Side-chain swaps in a minibinder for an Apibacter DMP19 family protein

The surface this binder covers belongs to a DMP19 family protein from Apibacter, possibly a single domain of it. It is mostly helical, with loops at its edges, and mixes asparagines and glutamines with acidic and hydrophobic side chains. The binder is a 70-residue helical miniprotein.

Target sequence: MESIIDRYYNLSVQGSKEDWFSGEISIKWYEYIFELSLKLRITYLVTILHNQVFNGGFDQYFINGYGQFSLLTIRALLDIEAYEKAFIVQKAYDSVNEDKLDDQFFRNKLLKKQIKGLFDDDKLIDELDLLSDEYYETENKVKILDLLTKYLKK

Starting binder: MSEAERAFYRVRNAYQNSPPKETAEDIVRQLNSTEAELEALAEASGSRSAAELFRFFQRAKRRRLRRLFR

Predicted starting complex, target first:
Amino acid sequence: MESIIDRYYNLSVQGSKEDWFSGEISIKWYEYIFELSLKLRITYLVTILHNQVFNGGFDQYFINGYGQFSLLTIRALLDIEAYEKAFIVQKAYDSVNEDKLDDQFFRNKLLKKQIKGLFDDDKLIDELDLLSDEYYETENKVKILDLLTKYLKK
Amino acid sequence: MSEAERAFYRVRNAYQNSPPKETAEDIVRQLNSTEAELEALAEASGSRSAAELFRFFQRAKRRRLRRLFR
Repeated sequence: MESIIDRYYNLSVQGSKEDWFSGEISIKWYEYIFELSLKLRITYLVTILHNQVFNGGFDQYFINGYGQFSLLTIRALLDIEAYEKAFIVQKAYDSVNEDKLDDQFFRNKLLKKQIKGLFDDDKLIDELDLLSDEYYETENKVKILDLLTKYLKK
Repeated sequence: MSEAERAFYRVRNAYQNSPPKETAEDIVRQLNSTEAELEALAEASGSRSAAELFRFFQRAKRRRLRRLFR
């Protein structure tokens, strides 16, 4: 039996192209996700945040290019009422976007692997690990996939 | 792009998007199996991008193991 999350996630990725995230990451990946209908977009963003952070923490999330979706993901978390998690993602984004670039420029710098402390050394790792631990603690209170399921059933 | 390089990205992306494992044993098993597969594919591909992403995987693996075992 396919869960409602699995159904929406599979729909959200139907139009994606492997070339967008094989090698140099294409801006077409961001554009595709941005243009998804709301339920599909929220499902994609919440699912990939959950999988990336639980598999490798926020540093993995950013290094693998999913960090380009940070601001969209914060909005998605607010939409499913995951407020504490949204706050934590905001703190992680602010740590990685230390120069306070407008998001368009931040995304470009991230995809070019030009964020200091993330690609060239491990300066940000301890801070991101602490934020990952904060994120894991929120799952003890309320599970993000339960919030997403509740949202999708509305 | 070579077939080995495409396989590298598929394995990497499958790992990144997999649901979290529930036990330490399963986490370690997955990390070790994924590492072995990515290493072989990065070598077979000769791709600088794949080699760099493999190095980042190894860094993330070390951090996750540290967290798992305190």

The binder's first helix runs past target E18, S22, N51, Q52, N64 and Y66, and the following loop meets target F54 and N55. Its third helix reaches target D59, I63, D122 and Y136. Every structure and outcome here is a computer prediction, and none is measured. Swaps are always in the binder, and each variant is made from and compared with the running best, initially the starting design.

P20K with L53K is likely a setback. Binder P20, in the loop after the first helix, rests on target F54, while L53 in the third helix only grazes target K113. The variant has no reliable placement on the target. Losing proline's rigid ring could matter, as could putting one lysine near another. Both swaps are dropped.

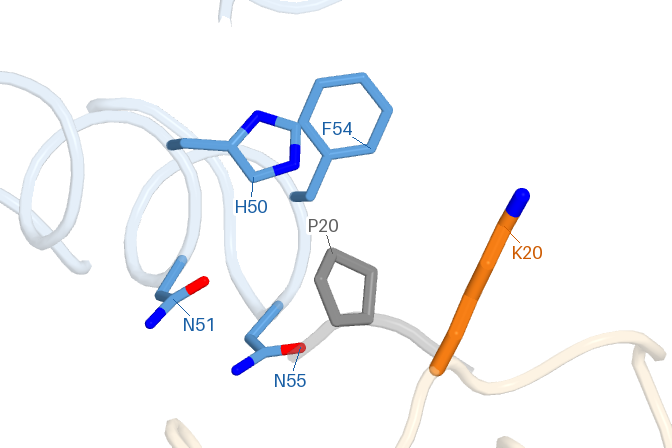
P20K overlaid on the earlier pose near target H50, N51, F54 and N55, with the old side chain gray, the new one orange and target residues blue. In every panel, a dashed line is a polar contact in that particular model; only those that persist from model to model count as bonds in the text.

For R12S with P20H, the model expects binding to fall. Binder R12, in the first helix, hydrogen-bonds to target N64, which serine may be too short to reach, and the proline against target F54 is again removed. No trustworthy complex emerges to tell these effects apart, so the starting design stays.

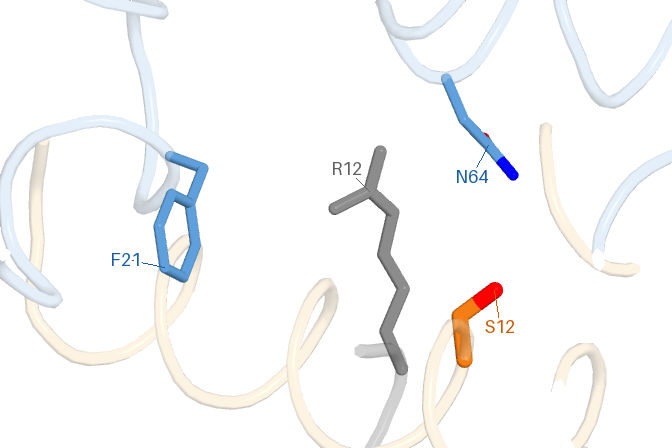
R12S overlaid on the earlier pose near target F21 and N64.

The R10V and L53N variant is predicted to bind the target much worse. Binder R10, in the first helix, lies against target E18 and forms a salt bridge that valine cannot make. L53 has little contact to lose, though it might support the binder's fold. The docking becomes uncertain, and neither swap is kept.

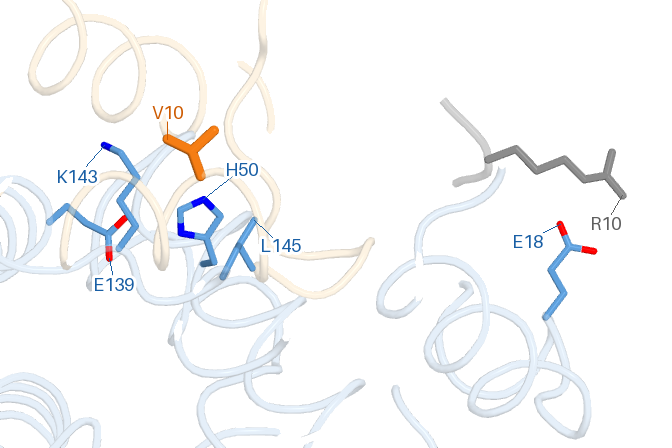
R10V overlaid on the earlier pose near target E18, H50 and E139.

N13H with N17D is worth a look, because it is predicted to improve binding. Both sit in the first helix. Binder N13 only brushes target F21, whereas histidine settles against that ring. D17 keeps asparagine's hydrogen bonds to target Y66 and, through backbone, N51, and adds one to target Y9. Farther away, binder R67 gains a salt bridge with target D133. Ring contact and extra polar bonding could each help, and the pair becomes the running best.

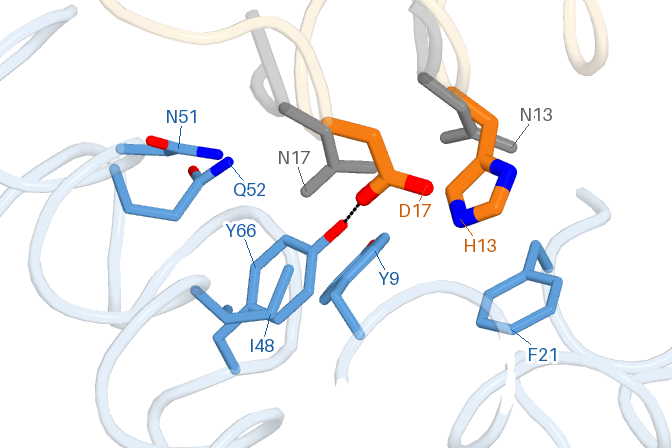
N17D and N13H with target Y9, F21, I48, N51, Q52 and Y66.

R63Y with R70L is likely a large setback. Binder R63, in the third helix, lies on target I125 and pairs with target D59 and D129, while R70 at the chain's end pairs with target D133. The variant cannot be placed with confidence, plausibly because the swaps strip positive charge from opposite an acidic patch. Both are dropped.

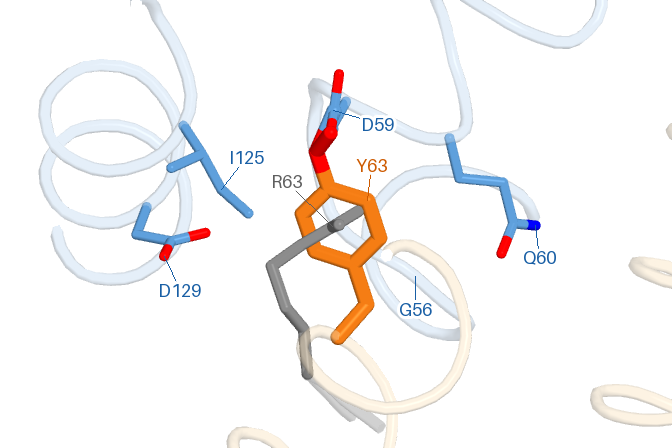
R63Y with target G56, D59, Q60, I125 and D129.

For R12Y, the model expects binding to hold about level. Tyrosine keeps arginine's hydrogen bond to target N64 and also lies against that residue. Nearby, binder Q16 gains contact with target Q60 but stops packing against target Y66. The gains and losses may cancel, and the running best keeps its arginine.

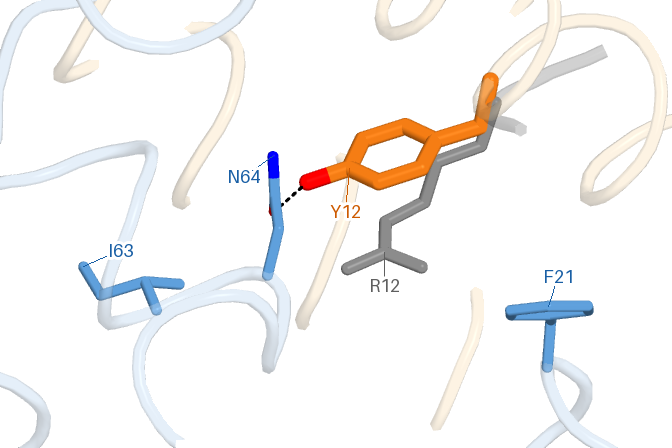
R12Y with target F21, I63 and N64.

The E52R and R59N variant is expected to bind worse. In the third helix, binder position 52 trades contact with target K113 for a salt bridge to target E24. Binder R59 pairs with target D59 and bonds to the backbone of target L118, but the shorter, neutral asparagine holds nothing consistently. Neighbouring arginines rearrange, gaining target D122 and losing their bridges to D129 and D133. The new pairings apparently fail to compensate, and the variant is set aside.

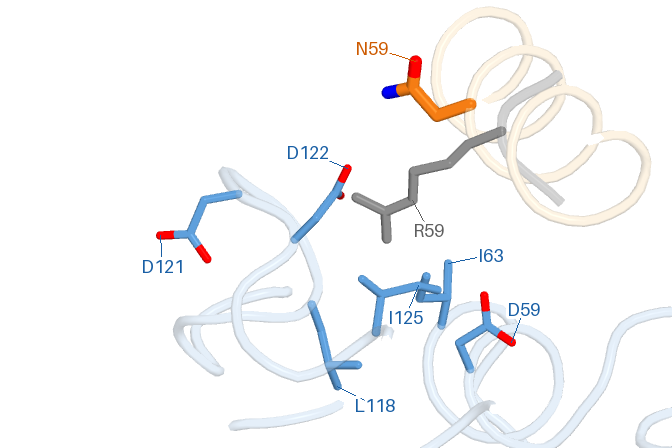
R59N with target D59, I63, L118, D122 and I125.

H13Y with F56G is worth a look, because it is predicted to impair binding severely. Binder H13 rests on target F21, and binder F56, in the third helix, covers target I63 and F119. The model finds no convincing pose. Glycine removes a hydrophobic side chain and tends to destabilize helices, while tyrosine may be too large at 13. Neither is kept.

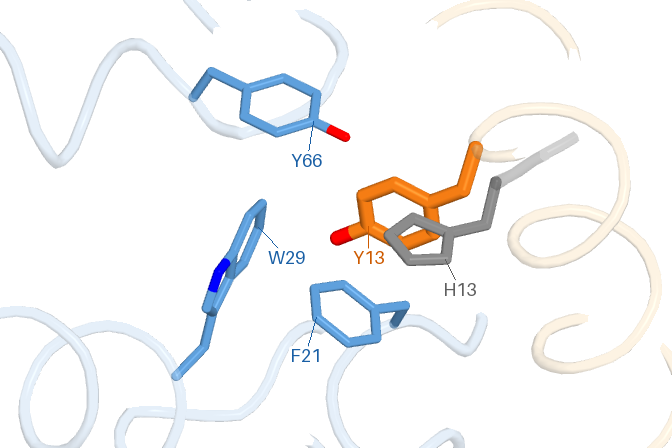
H13Y overlaid on the earlier pose near target F21, W29 and Y66.

R64I is likely a large setback. Binder R64, in the third helix, lies along target N55, hydrogen-bonding to it and to the backbone at target F54 and N55. Isoleucine has neither the reach nor the donor groups, which may explain why no dependable complex is found. This swap comes alone, so the loss belongs to position 64, and arginine stays.

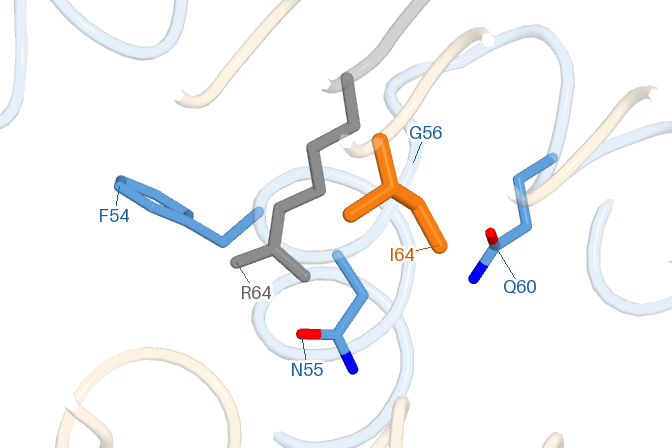
R64I overlaid on the earlier pose near target F54, N55, G56 and Q60.

For Y9D with R12F, the model expects binding to fall steeply. Binder Y9, in the first helix, covers the target loop at S22 and G23, and aspartate offers much less surface. Phenylalanine at 12 lacks the polar tip with which both arginine and tyrosine can bond to target N64. Either change could account for the uncertain docking, and both are dropped.

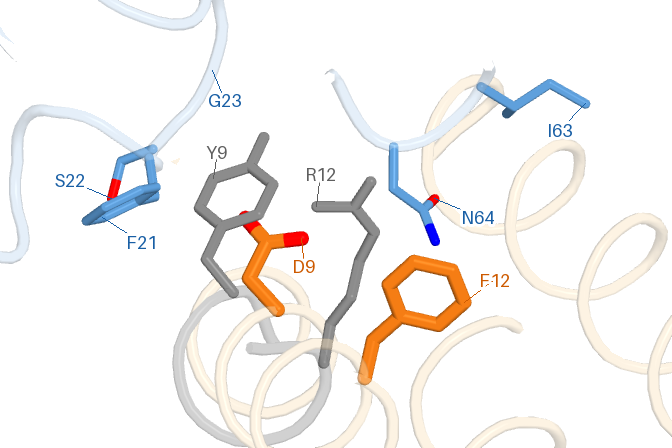
Y9D and R12F with target F21, S22, G23, I63 and N64.

The H13F and Y15R variant is predicted to bind much worse. Binder H13 sits against target F21, while Y15, also in the first helix, has only glancing contact with target N55 and Q60. No reliable pose results. A larger ring at 13 has now accompanied a large loss twice, but always with a second swap, so a preference for histidine is only a suspicion. The running best stands.

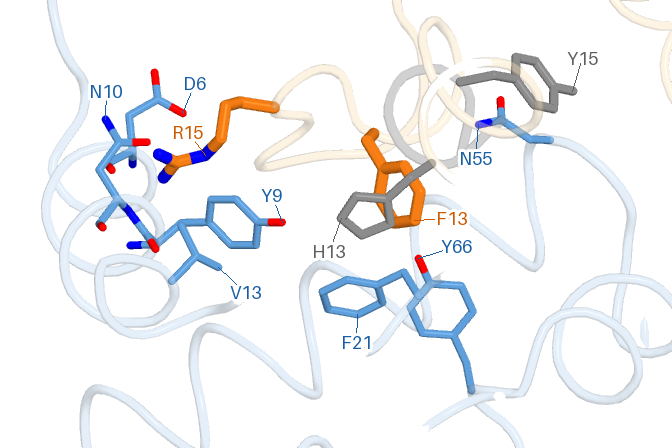
H13F and Y15R overlaid on the earlier pose near target Y9, F21, N55 and Y66.

R10Y with S18Q is worth a look, because it is expected to weaken binding greatly. Tyrosine, like valine earlier, cannot keep the binder's salt bridge to target E18. Binder S18, in the loop, has a backbone hydrogen bond with target N55, and a longer side chain might crowd that approach. Without a credible complex, both explanations remain guesses. The pair is discarded.

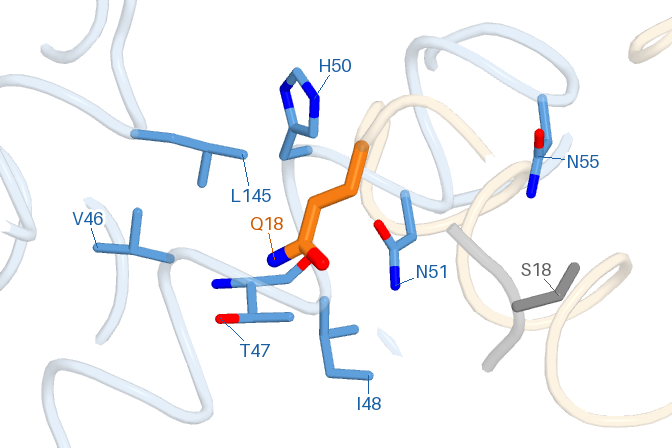
S18Q overlaid on the earlier pose near target I48, H50, N51 and N55.

Q16F with F56L is likely a large improvement. Binder Q16, in the first helix, packs against and hydrogen-bonds to target N64 and Y66. Phenylalanine instead lies across target N55, G56 and Q60, keeping the backbone bond with target Q52 and adding one with N55. Glycine has no side chain, so it plausibly leaves room for a flat ring. Binder Y15 also gains backbone bonds with target N55, and R12 reaches target Q60. L56 only skims target Q60, I63 and L118, a lighter contact than F56 makes. The contacts point to F16, but the swaps are not separated, and both enter the running best.

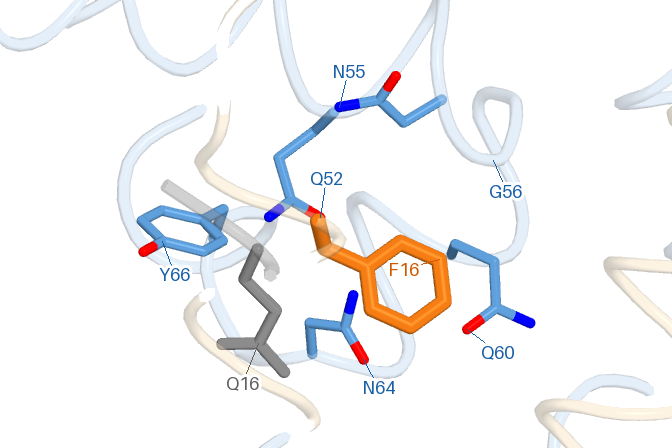
Q16F with target Q52, N55, G56, Q60, N64 and Y66.

For R12Y on this new background, the model expects binding to rise. Tyrosine keeps arginine's hydrogen bonds to target Q60 and N64 and adds packing against N64. The same swap makes little difference when binder Q16 occupies N64, so the ring may now cover surface that F16 leaves free. A swap's value can depend on its neighbours. Y12 joins the running best.

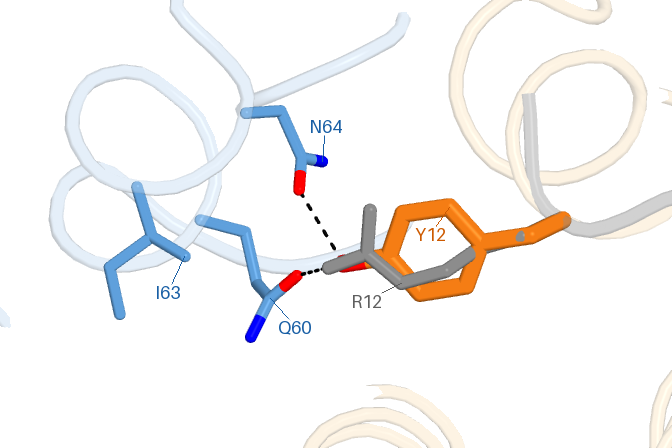
R12Y with target Q60, I63 and N64.

The F16D and R67I variant is expected to bind much worse. Aspartate leaves the patch at target N55, G56 and Q60 and turns toward N64 and Y66, much as glutamine does. Near the end of the third helix, I67 still touches target Y136 but loses arginine's hydrogen bonds to it and to the backbone of target F54. Binder Y12 also lets go of target Q60. Both sites may contribute, and neither swap is kept.

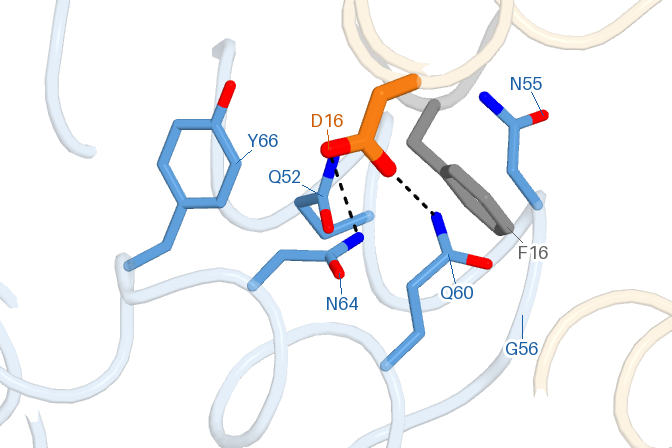
F16D with target Q52, N55, G56, Q60, N64 and Y66.

F16L with R59M is worth a look, because it is predicted to impair binding sharply. Leucine touches target Q60 and N64 but no longer covers N55 and G56. Methionine trades binder R59's salt bridges with target D59 and D122 for contact with target F119. The binder shifts, and its Y15 loosens from target N55. Hydrophobic bulk alone seems a poor substitute for the ring, the charge or both, and the running best is unchanged.

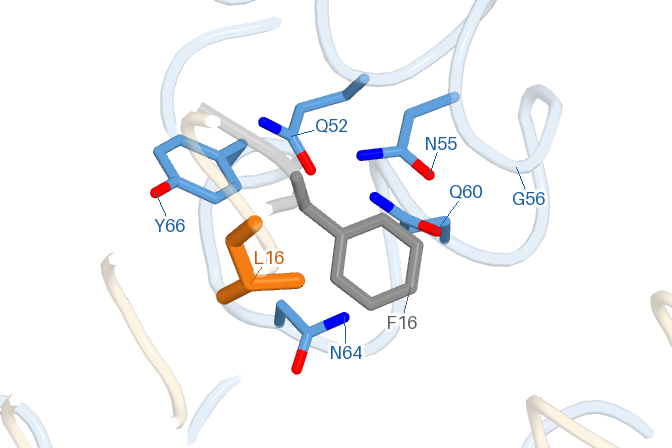
F16L with target Q52, N55, G56, Q60, N64 and Y66.

S18D with R63H is likely a large setback. Binder D18 keeps the backbone bond with target N55. H63 rests on target I125 but loses the salt bridges with target D59 and D129, and binder Y15 loses its backbone bonds with target N55. Histidine is short and mostly uncharged, so the lost charge is a plausible cause, as with tyrosine here, though D18 cannot be cleared. Both are dropped.

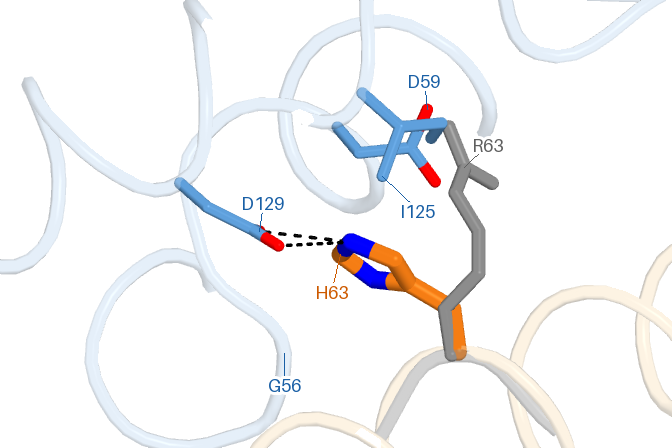
R63H with target G56, D59, I125 and D129, the old binder overlaid on the new pose.

For R64W, the model expects binding to drop steeply. Binder R64 lies along target N55 and hydrogen-bonds to it and to the backbone of target F54. With tryptophan there is no secure placement. Since isoleucine fares similarly, the site seems to favor a slender, flexible hydrogen-bond donor over hydrophobic bulk. Arginine stays.

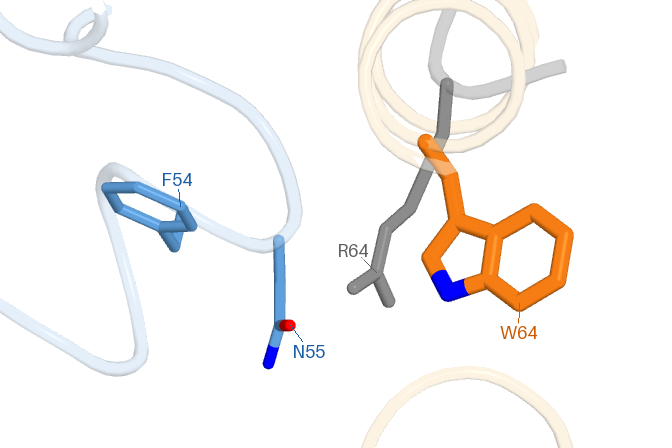
R64W with target F54 and N55.

The D17N and R63K variant is predicted to bind better. Restoring asparagine at binder position 17 preserves the contacts with target I48, N51, Q52 and Y66. Lysine keeps the salt bridges with target D59 and D129, unlike histidine, and adds a hydrogen bond to the backbone of target G56. Binder H13 gains packing and a hydrogen bond with target Y66, while R64 loses its bond to target F54. A positive charge with a smaller tip may fit better at 63, but the credit cannot be divided. Both swaps are kept.

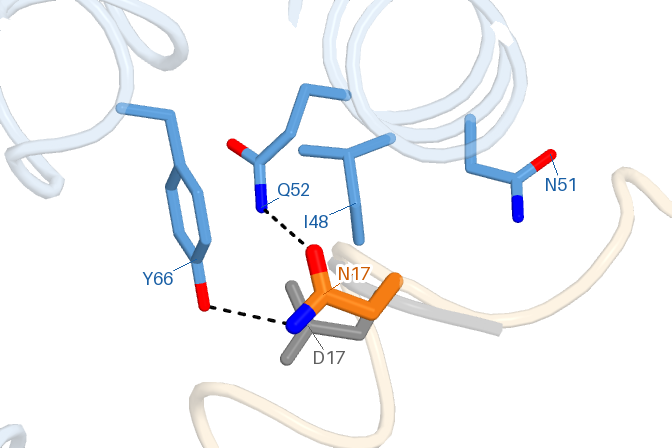
D17N with target I48, N51, Q52 and Y66.

That variant is the best overall. It carries R12Y, N13H, Q16F, F56L and R63K, has a confidently modelled interface, and is predicted to bind far better than the start.

Final binder: MSEAERAFYRVYHAYFNSPPKETAEDIVRQLNSTEAELEALAEASGSRSAAELFRLFQRAKRKRLRRLFR

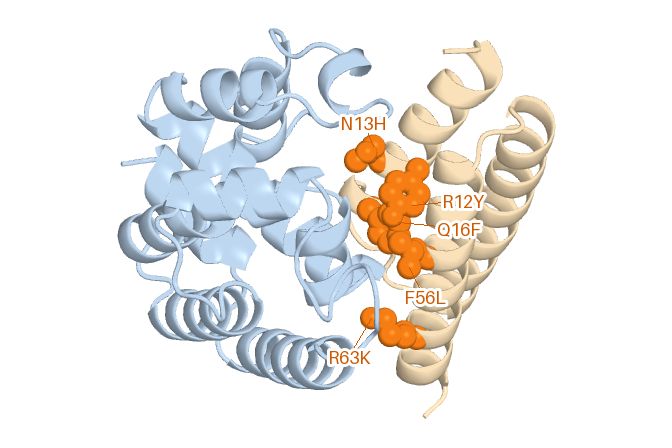
The final complex, with the target pale blue, the binder pale orange and side chains that differ from the start as orange spheres.

The predictions favor a binder that lays rings on this target's amide-rich centre. That means phenylalanine at binder position 16 over target N55, G56 and Q60 and, alongside it, tyrosine at 12 against target N64. Histidine at 13 and asparagine at 17 meet target Y66, with aspartate also tolerated at 17. At the edges, the favored designs keep binder Y9 on target S22 and G23, R10 paired with target E18, S18 beside target N55 and P20 on target F54.

Along the binder's third helix, the predictions favor long, positive side chains: arginine at 59 for target D59 and D122, lysine or arginine at 63 for target D59 and D129, and arginine at 67 for target Y136. Position 56 accepts leucine or phenylalanine against target I63. Arginine at 64 has the most direct support, since both lone replacements are large predicted losses, although it is not among the final model's main contacts.

The changes to avoid, as modelled, are hydrophobic residues at binder position 64 and, less certainly because they come in paired swaps, neutral residues at 10, 59, 63 or 67, larger rings at 13, aspartate or leucine in place of F16, and glycine at 56.